# Mutating a minibinder against bacterial single-stranded DNA-binding protein

The binder covers an exposed β-strand edge on bacterial single-stranded DNA-binding protein, together with the largely hydrophobic face of a neighbouring helix. It is a minibinder of 67 residues.

Target sequence: MPGLNRVQLIGYLGKDPETRYTPSGKKVCTFRMGVTRRWRDQDNTPHEATDWINIEAWGRLGEICQQYLSKGRLVYVEGRLQIDRVGEEDDTRYYAKVVASQMQMLDRKPEEPEPEEEAPVEAAA

Starting binder sequence: GLTAIIKDADGRLLAAEAAEDDDDEGAFRRARRAIDQALETNDAVNVEFFDDDGVVRLRLLRRRRDQ

In silico complex, binder last:
Amino acid sequence: MPGLNRVQLIGYLGKDPETRYTPSGKKVCTFRMGVTRRWRDQDNTPHEATDWINIEAWGRLGEICQQYLSKGRLVYVEGRLQIDRVGEEDDTRYYAKVVASQMQMLDRKPEEPEPEEEAPVEAAA
Amino acid sequence: GLTAIIKDADGRLLAAEAAEDDDDEGAFRRARRAIDQALETNDAVNVEFFDDDGVVRLRLLRRRRDQ
Repeated sequence: MPGLNRVQLIGYLGKDPETRYTPSGKKVCTFRMGVTRRWRDQDNTPHEATDWINIEAWGRLGEICQQYLSKGRLVYVEGRLQIDRVGEEDDTRYYAKVVASQMQMLDRKPEEPEPEEEAPVEAAA
Repeated sequence: GLTAIIKDADGRLLAAEAAEDDDDEGAFRRARRAIDQALETNDAVNVEFFDDDGVVRLRLLRRRRDQ
């Protein structure tokens, strides 16, 4: 029976995408997205946490991501969750990633107020 | 397969979606949700479908219907 595997994310890139070639010569673009959650506890104290999600984009989609995305860009990504198991029985690690099938640019115009997270300028330091 | 590239009227990239089909109807069907989502915030979008060799197989203009 086939299953359903679909992940939808909105967040910011943590750094510029990187493109690598596999041993078989296939191109893959990788980047990380920060997805922030905010909530209040029982004392009405605000909290936030950021989840960092590894994204892979293959082929033409990967080329587009490499070309148009950069640190700090706000994007929507949709794809499938892939869990890689690495290591031996006593030292097994699980790494999650999203293999993208769609990307959308969500950025606003540059005249937006600067008090928000400063992406390119602060990142360059 | 074909990859759909969706841009606004100024040529800014809005979205990209990988498609498996090489025929125009199949590729458009798979990209339709991304096109519709782009039109929620844009009056019109230009869509190009590229094959694996980088050749444009289909170009179209889609406009938002009445709000």

The binder's second strand pairs with the target strand through backbone hydrogen bonds to Ser101, Met103 and Met105. Alongside, the target helix presents Arg60, Leu61, Ile64 and Tyr68. All structures and binding effects here are computed, not measured, and may be mistaken.

Every mutation is in the binder. Each step is compared with the working design, meaning the best variant up to that point.

## Step 1: E17V

With E17V, predicted binding comes out much stronger than for the starting design. Position 17 lies in the binder's pairing strand, and both glutamate and valine rest against target Gln102. Since the partner is the same, the gain may come from valine itself, whose branched, uncharged side chain favors a β-strand and is easier to bury. E17V is carried forward.

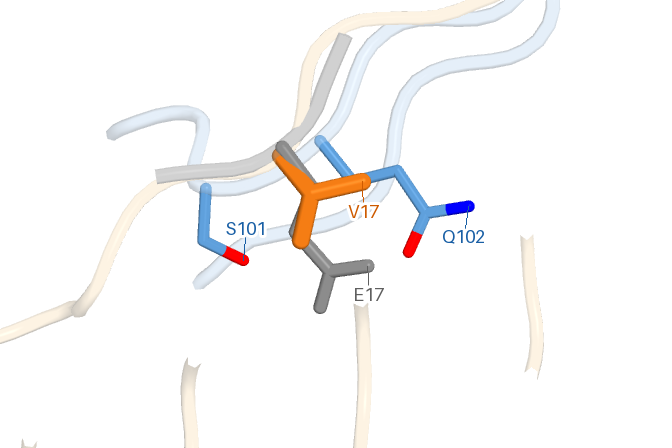
E17V beside target Ser101 and Gln102, with the old side chain in gray, the new one in orange and target residues in blue. Only one of the repeated predictions is pictured each time, with dashes for its possible hydrogen bonds; only those that persist from model to model count as bonds in the text.

## Step 2: A18L and A34V

The predicted verdict on A18L with A34V is improved binding. In the pairing strand, Leu18 keeps alanine's backbone hydrogen bond to target Ser101 and its contact with Leu61, and also leans on Ser101. In the binder's helix, Ala34 only grazes target Gln102, while valine brushes Gln104 as well. Either could add useful packing, and this step alone cannot separate them. Both join the working design.

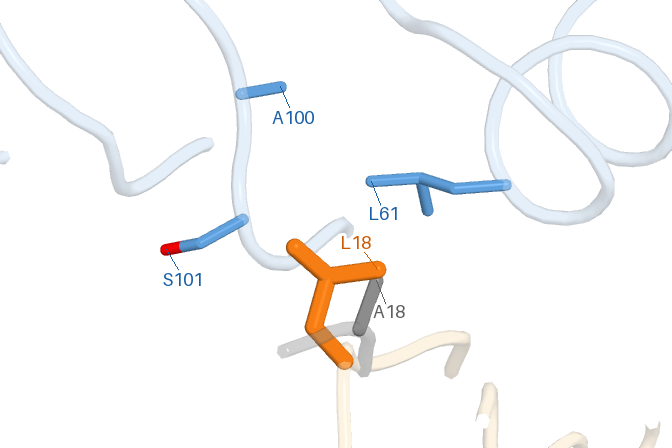
A18L beside target Leu61, Ala100 and Ser101.

## Step 3: K7R

K7R seems to leave predicted affinity intact. From the binder's first strand, lysine and arginine each hydrogen-bond to target Tyr68, so they probably do the same job. A salt bridge also appears between binder Arg30 and target Glu78, without evident benefit. The working design keeps Lys7.

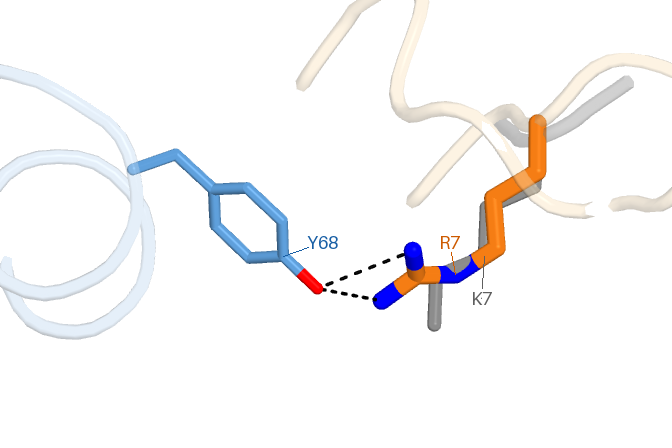
K7R next to target Tyr68.

## Step 4: R30W

After R30W, the modelled affinity for the target is lower. Arg30, in the binder's helix, sits near the like charge of target Arg6. Tryptophan removes that apparent repulsion but finds no stable partner, and the binder shifts on the target. The bulky ring may suit the original arrangement poorly. Arg30 stays.

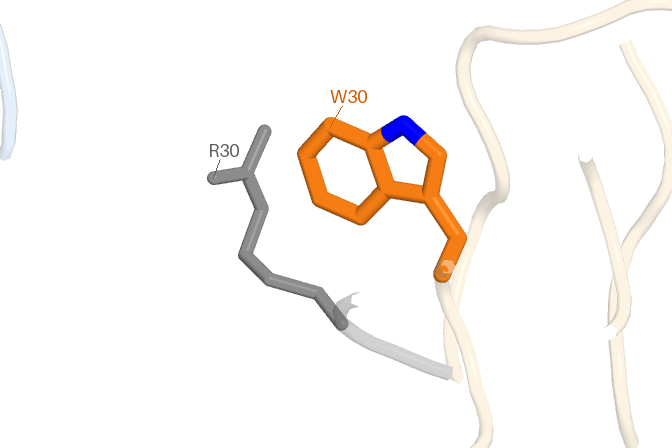
R30W, with the earlier binder laid onto the new pose and no target residue near enough to draw.

## Step 5: I5V and A16K

Predicted binding by the variant with I5V and A16K trails that of the working design by a wide margin. Binder Ile5, in the first strand, and Ala16, in the second, both touch target Ile64, and the Ala16 backbone pairs with Met103. The variant cannot be placed reliably on the target. A long, charged lysine facing hydrophobic residues is a plausible cause, though shortening Ile5 may also cost packing. Neither mutation is kept.

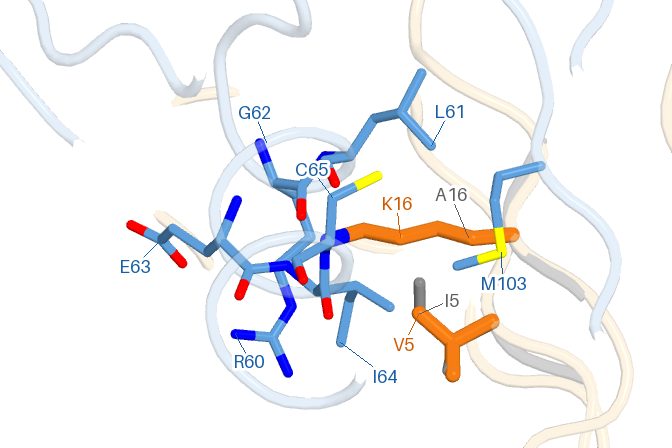
A16K and I5V laid onto the earlier design's pose, near target Leu61, Ile64 and Met103.

## Step 6: L18N

With L18N, computed binding comes out weaker than for the working design. Asparagine retains the backbone bond and packing with target Ser101 but loses Leu61, presumably because a polar amide is a poor partner for a hydrocarbon side chain. The binder also moves: its Val34 settles against target Gln104, and its Arg33 replaces Arg30 near target Arg6. The mutation is dropped.

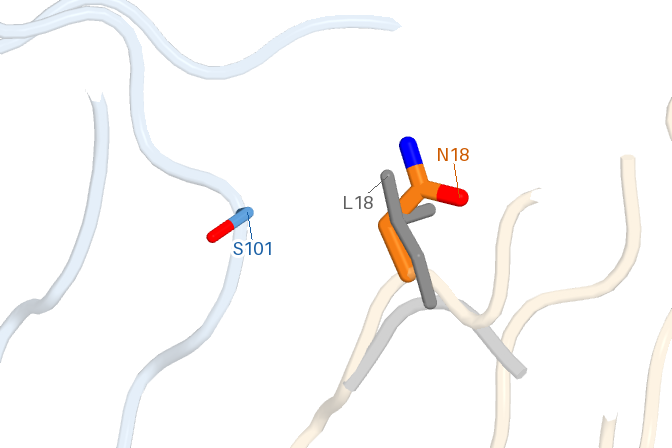
L18N beside target Ser101, with the earlier binder laid onto the new pose.

## Step 7: A16M and R30K

The modelled verdict on A16M with R30K is sharply reduced binding. Met16 keeps the backbone bond to target Met103 and extends its packing from Ile64 to Leu61 and Met103, while binder Thr3 loses touch with Leu61. Lys30 leaves the vicinity of target Arg6 and makes no lasting contact. Methionine may wedge the binder away from the target helix, but the two effects are mixed here. Neither mutation is retained.

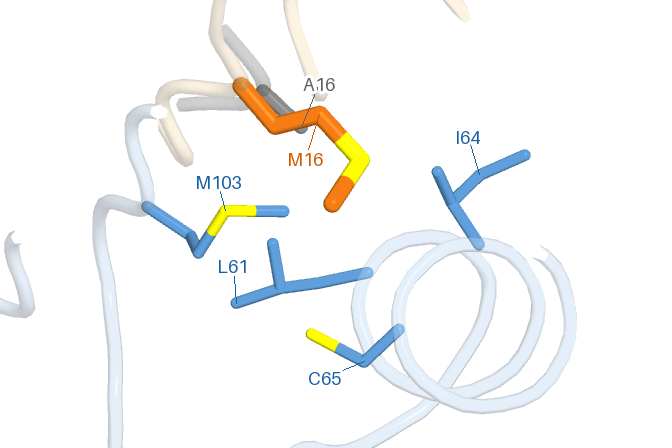
A16M among target Leu61, Ile64, Cys65 and Met103.

## Step 8: A16F

A16F seems to diminish predicted affinity greatly. Alanine fits against target Ile64 while its backbone bonds to Met103, whereas phenylalanine yields no trustworthy model of the complex. The ring is hydrophobic like its surroundings, so size is the likelier problem: there may be no room for it while the strands stay paired. Ala16 remains.

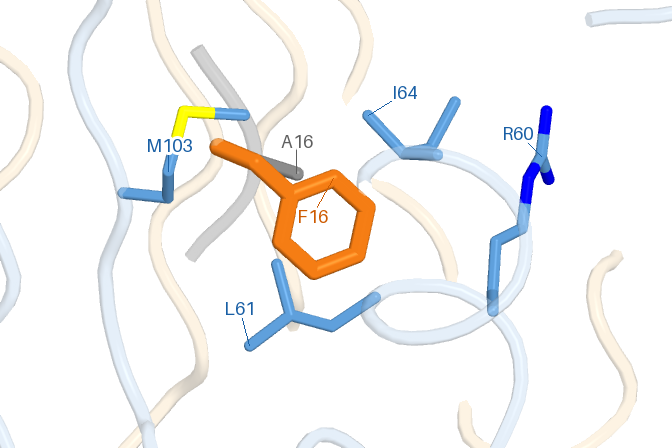
A16F with target Arg60, Leu61, Ile64 and Met103.

## Step 9: L13F

After L13F, the computed affinity for the target is far lower. Leu13, in the binder loop just before the pairing strand, nestles among target Ile64, Tyr68 and Met105. Phenylalanine touches all of these plus Met103, and binder Arg30 moves away from target Arg6. These contacts do not explain the loss, though a flat, rigid ring may fit the patch less well than leucine. Leu13 is retained.

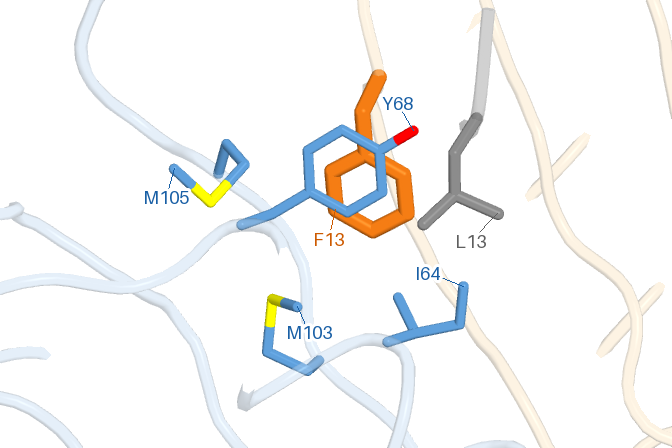
L13F against target Ile64, Tyr68, Met103 and Met105.

## Step 10: L14N

Binding by the L14N variant is predicted to fall far behind that of the working design. At the start of the pairing strand, either residue forms a backbone hydrogen bond with target Met105. The only other change is that binder Arg30 no longer lies near target Arg6, so the contacts offer no clear cause. Asparagine is a poorer strand former and may destabilize the binder locally. Leu14 stays.

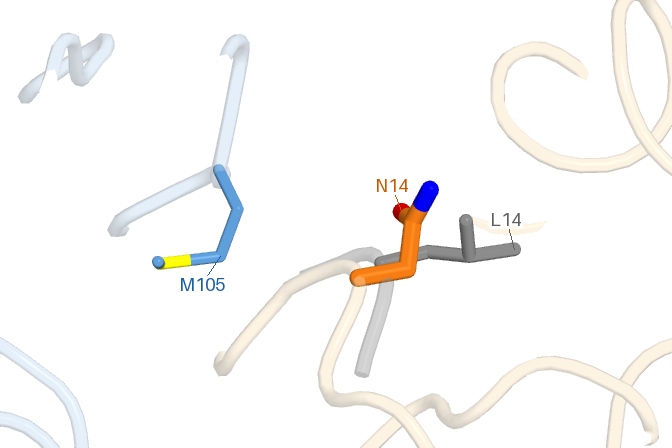
L14N across from target Met105.

## Step 11: L18A

With L18A, predicted binding comes out stronger than for the working design. The restored alanine still touches target Leu61 and Ser101 and keeps the backbone bond. Nearby, binder Glu20 gains a salt bridge to target Arg6, along with packing and a hydrogen bond to Ser101, while binder Arg30 draws away from Arg6. The smaller side chain may let this end of the strand sit more snugly.

L18A is carried forward. The design now differs from that of step 1 only by A34V, which points to Val34 as the source of the gain in step 2.

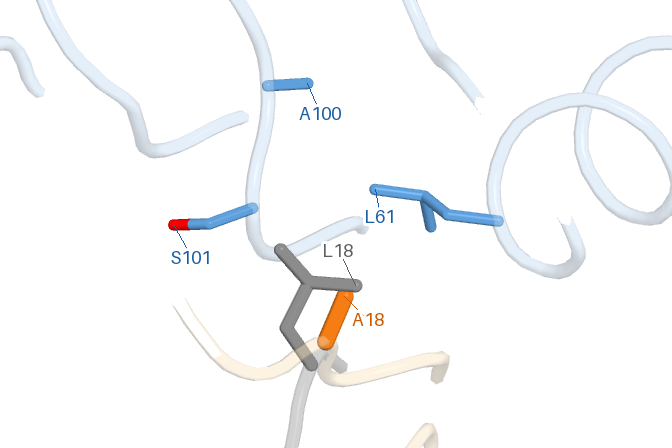
L18A beside target Leu61, Ala100 and Ser101.

## Step 12: A16M

The computed verdict on A16M alone is greatly reduced binding. The backbone bond to target Met103 persists, and methionine adds contacts with Leu61 and Ile64, but binder Ala18 is parted from Leu61. This supports the idea of crowding at position 16 and suggests that methionine could account for the loss in step 7 without R30K. The mutation is not adopted.

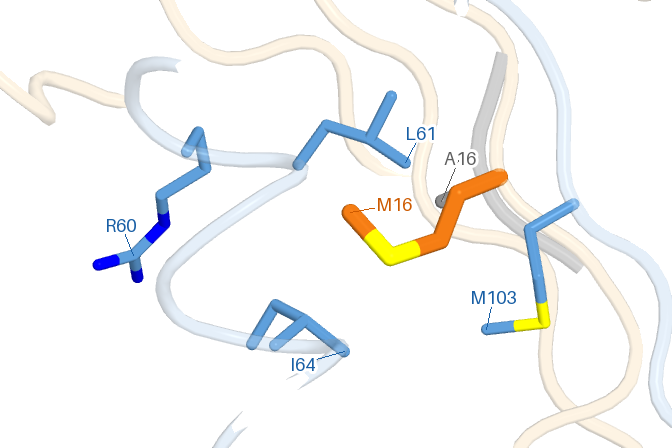
A16M near target Arg60, Leu61, Ile64 and Met103.

## Step 13: E20Q

E20Q seems to leave modelled affinity about where it is. In the loop after the pairing strand, glutamine still rests on target Ser101 but gives up glutamate's hydrogen bond to it and the salt bridge with Arg6. Meanwhile, binder Arg30 bonds to the Ser101 backbone, and binder Arg12 moves clear of target Arg108. These changes may offset each other, or such exposed polar contacts may be worth little. Glu20 is kept.

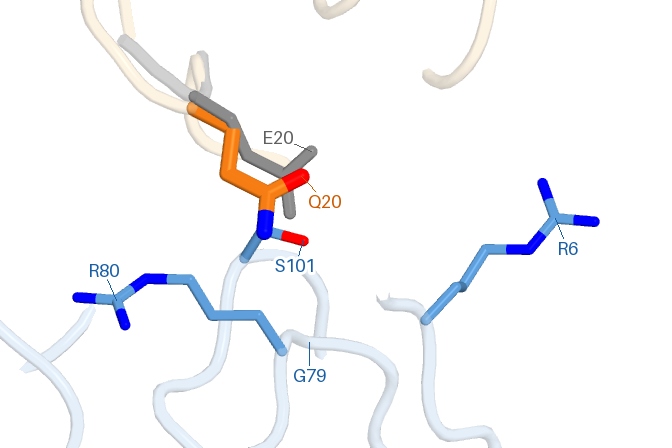
E20Q with target Arg6, Gly79, Arg80 and Ser101.

## Step 14: R12E

After R12E, the expected affinity for the target is about the same. Arg12, in a binder loop, lies against target Arg108 despite their shared positive charge. Glutamate touches target Lys109 instead. Reversing the charge looks helpful in principle, but water probably screens charges at this rim of the interface. The working design is unchanged.

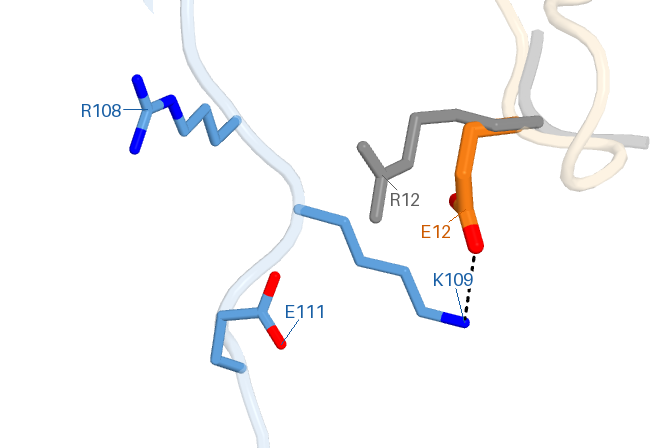
R12E near target Arg108, Lys109 and Glu111.

## Step 15: L13E

Modelled binding by the L13E variant is far weaker than that of the working design. Glutamate keeps leucine's contact with target Tyr68 but loses Ile64 and Met105, and binder Lys7 no longer hydrogen-bonds to Tyr68. A carboxylate is costly to bury and probably leaves the hydrophobic patch poorly covered. Taken with L13F, this suggests that both shape and nonpolar character matter. Leu13 stays.

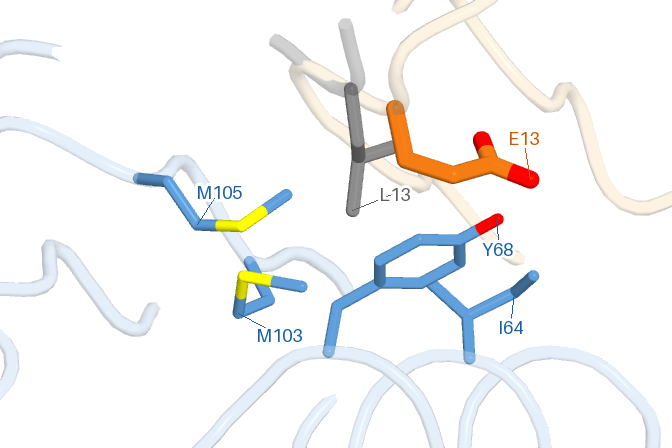
L13E with target Ile64, Tyr68, Met103 and Met105.

## Step 16: A15R

With A15R, computed binding comes out much weaker than for the working design. Ala15, in the pairing strand, sits against target Gln104. Arginine keeps that contact and adds hydrogen bonds to Gln102 and Gln104. However, binder Leu14 loses its backbone bond to target Met105, and binder Glu20 loses its polar links to Arg6 and Ser101. Accommodating the long side chain appears to disturb both ends of the strand. Ala15 is retained.

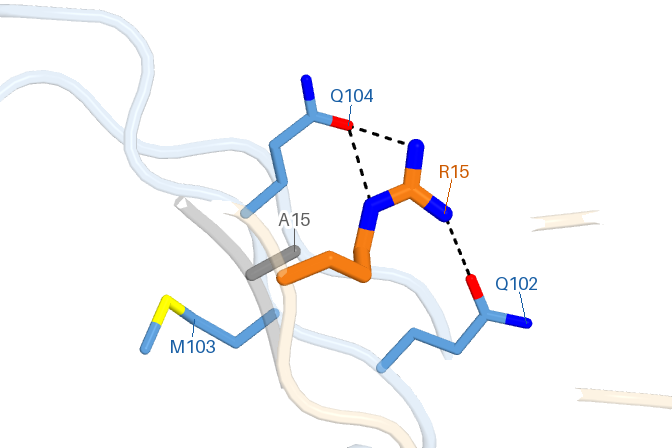
A15R across from target Gln102, Met103 and Gln104.

## Step 17: A16K

The predicted verdict on A16K alone is severely reduced binding. Where alanine allows backbone pairing with target Met103, lysine leaves the binder without a dependable placement. A16K is therefore likely enough to explain step 5, and the effect of I5V remains unknown. Lysine, methionine and phenylalanine differ in chemistry but are all much larger than alanine, which again suggests limited space. Ala16 stays.

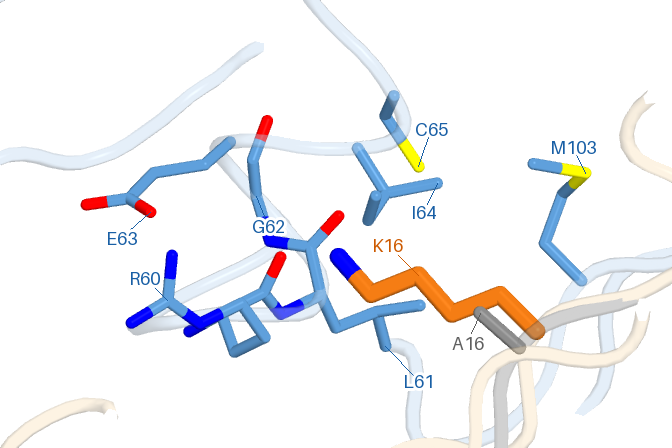
A16K laid onto the earlier design's pose, near target Leu61, Ile64 and Met103.

## Step 18: A18K

A18K seems to diminish predicted affinity. Lysine preserves alanine's contacts with target Leu61 and Ser101, including the backbone bond, and also reaches Trp58. Binder Glu20, however, loses its salt bridge to target Arg6. As with leucine, added bulk may alter how this end of the strand sits. The working design keeps Ala18.

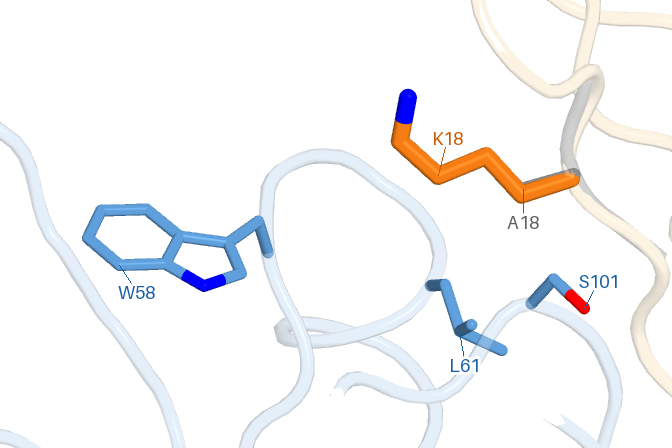
A18K beside target Trp58, Leu61 and Ser101.

## The best design

The best design overall is the one from step 11. It carries E17V and A34V and is predicted to bind far better than the starting design, with a confidently modelled interface.

Final binder sequence: GLTAIIKDADGRLLAAVAAEDDDDEGAFRRARRVIDQALETNDAVNVEFFDDDGVVRLRLLRRRRDQ

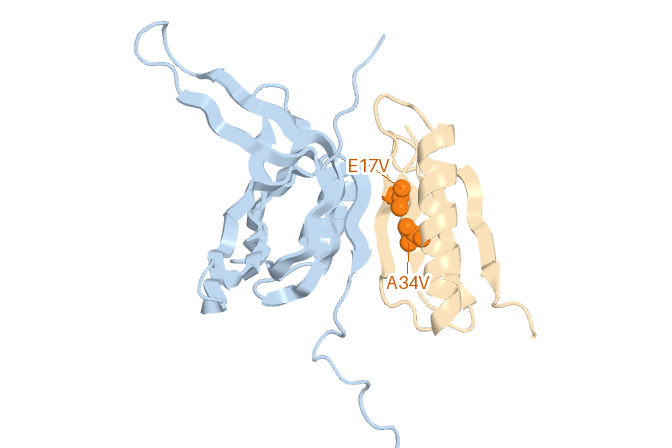
The whole final complex, with the target in pale blue, the binder in pale orange and the side chains changed by E17V and A34V as orange spheres.

## What this target wants from a binder

The predictions favor a close-fitting strand whose backbone at binder positions 14, 16 and 18 pairs with target Met105, Met103 and Ser101. Alanine is the best residue tried at positions 15, 16 and 18. Larger side chains are very costly at 15 and 16 and less so at 18, even when they add contacts. Valine is strongly preferred to glutamate at 17, as is leucine to asparagine at 14, possibly because both support the strand.

Around that strand, the models favor leucine at binder position 13, covering target Ile64, Tyr68 and Met105, and valine at 34, against target Gln104. Binder Thr3, Ile5 and Phe50 also touch the target helix, but none is tested alone. The polar swaps at positions 7, 12 and 20 make little predicted difference.

The predictions argue against bulk at the strand's alanines, an aromatic or acidic residue at 13, asparagine at 14 or 18, and tryptophan at 30. On this surface, they reward a compact fit more than additional side-chain contacts.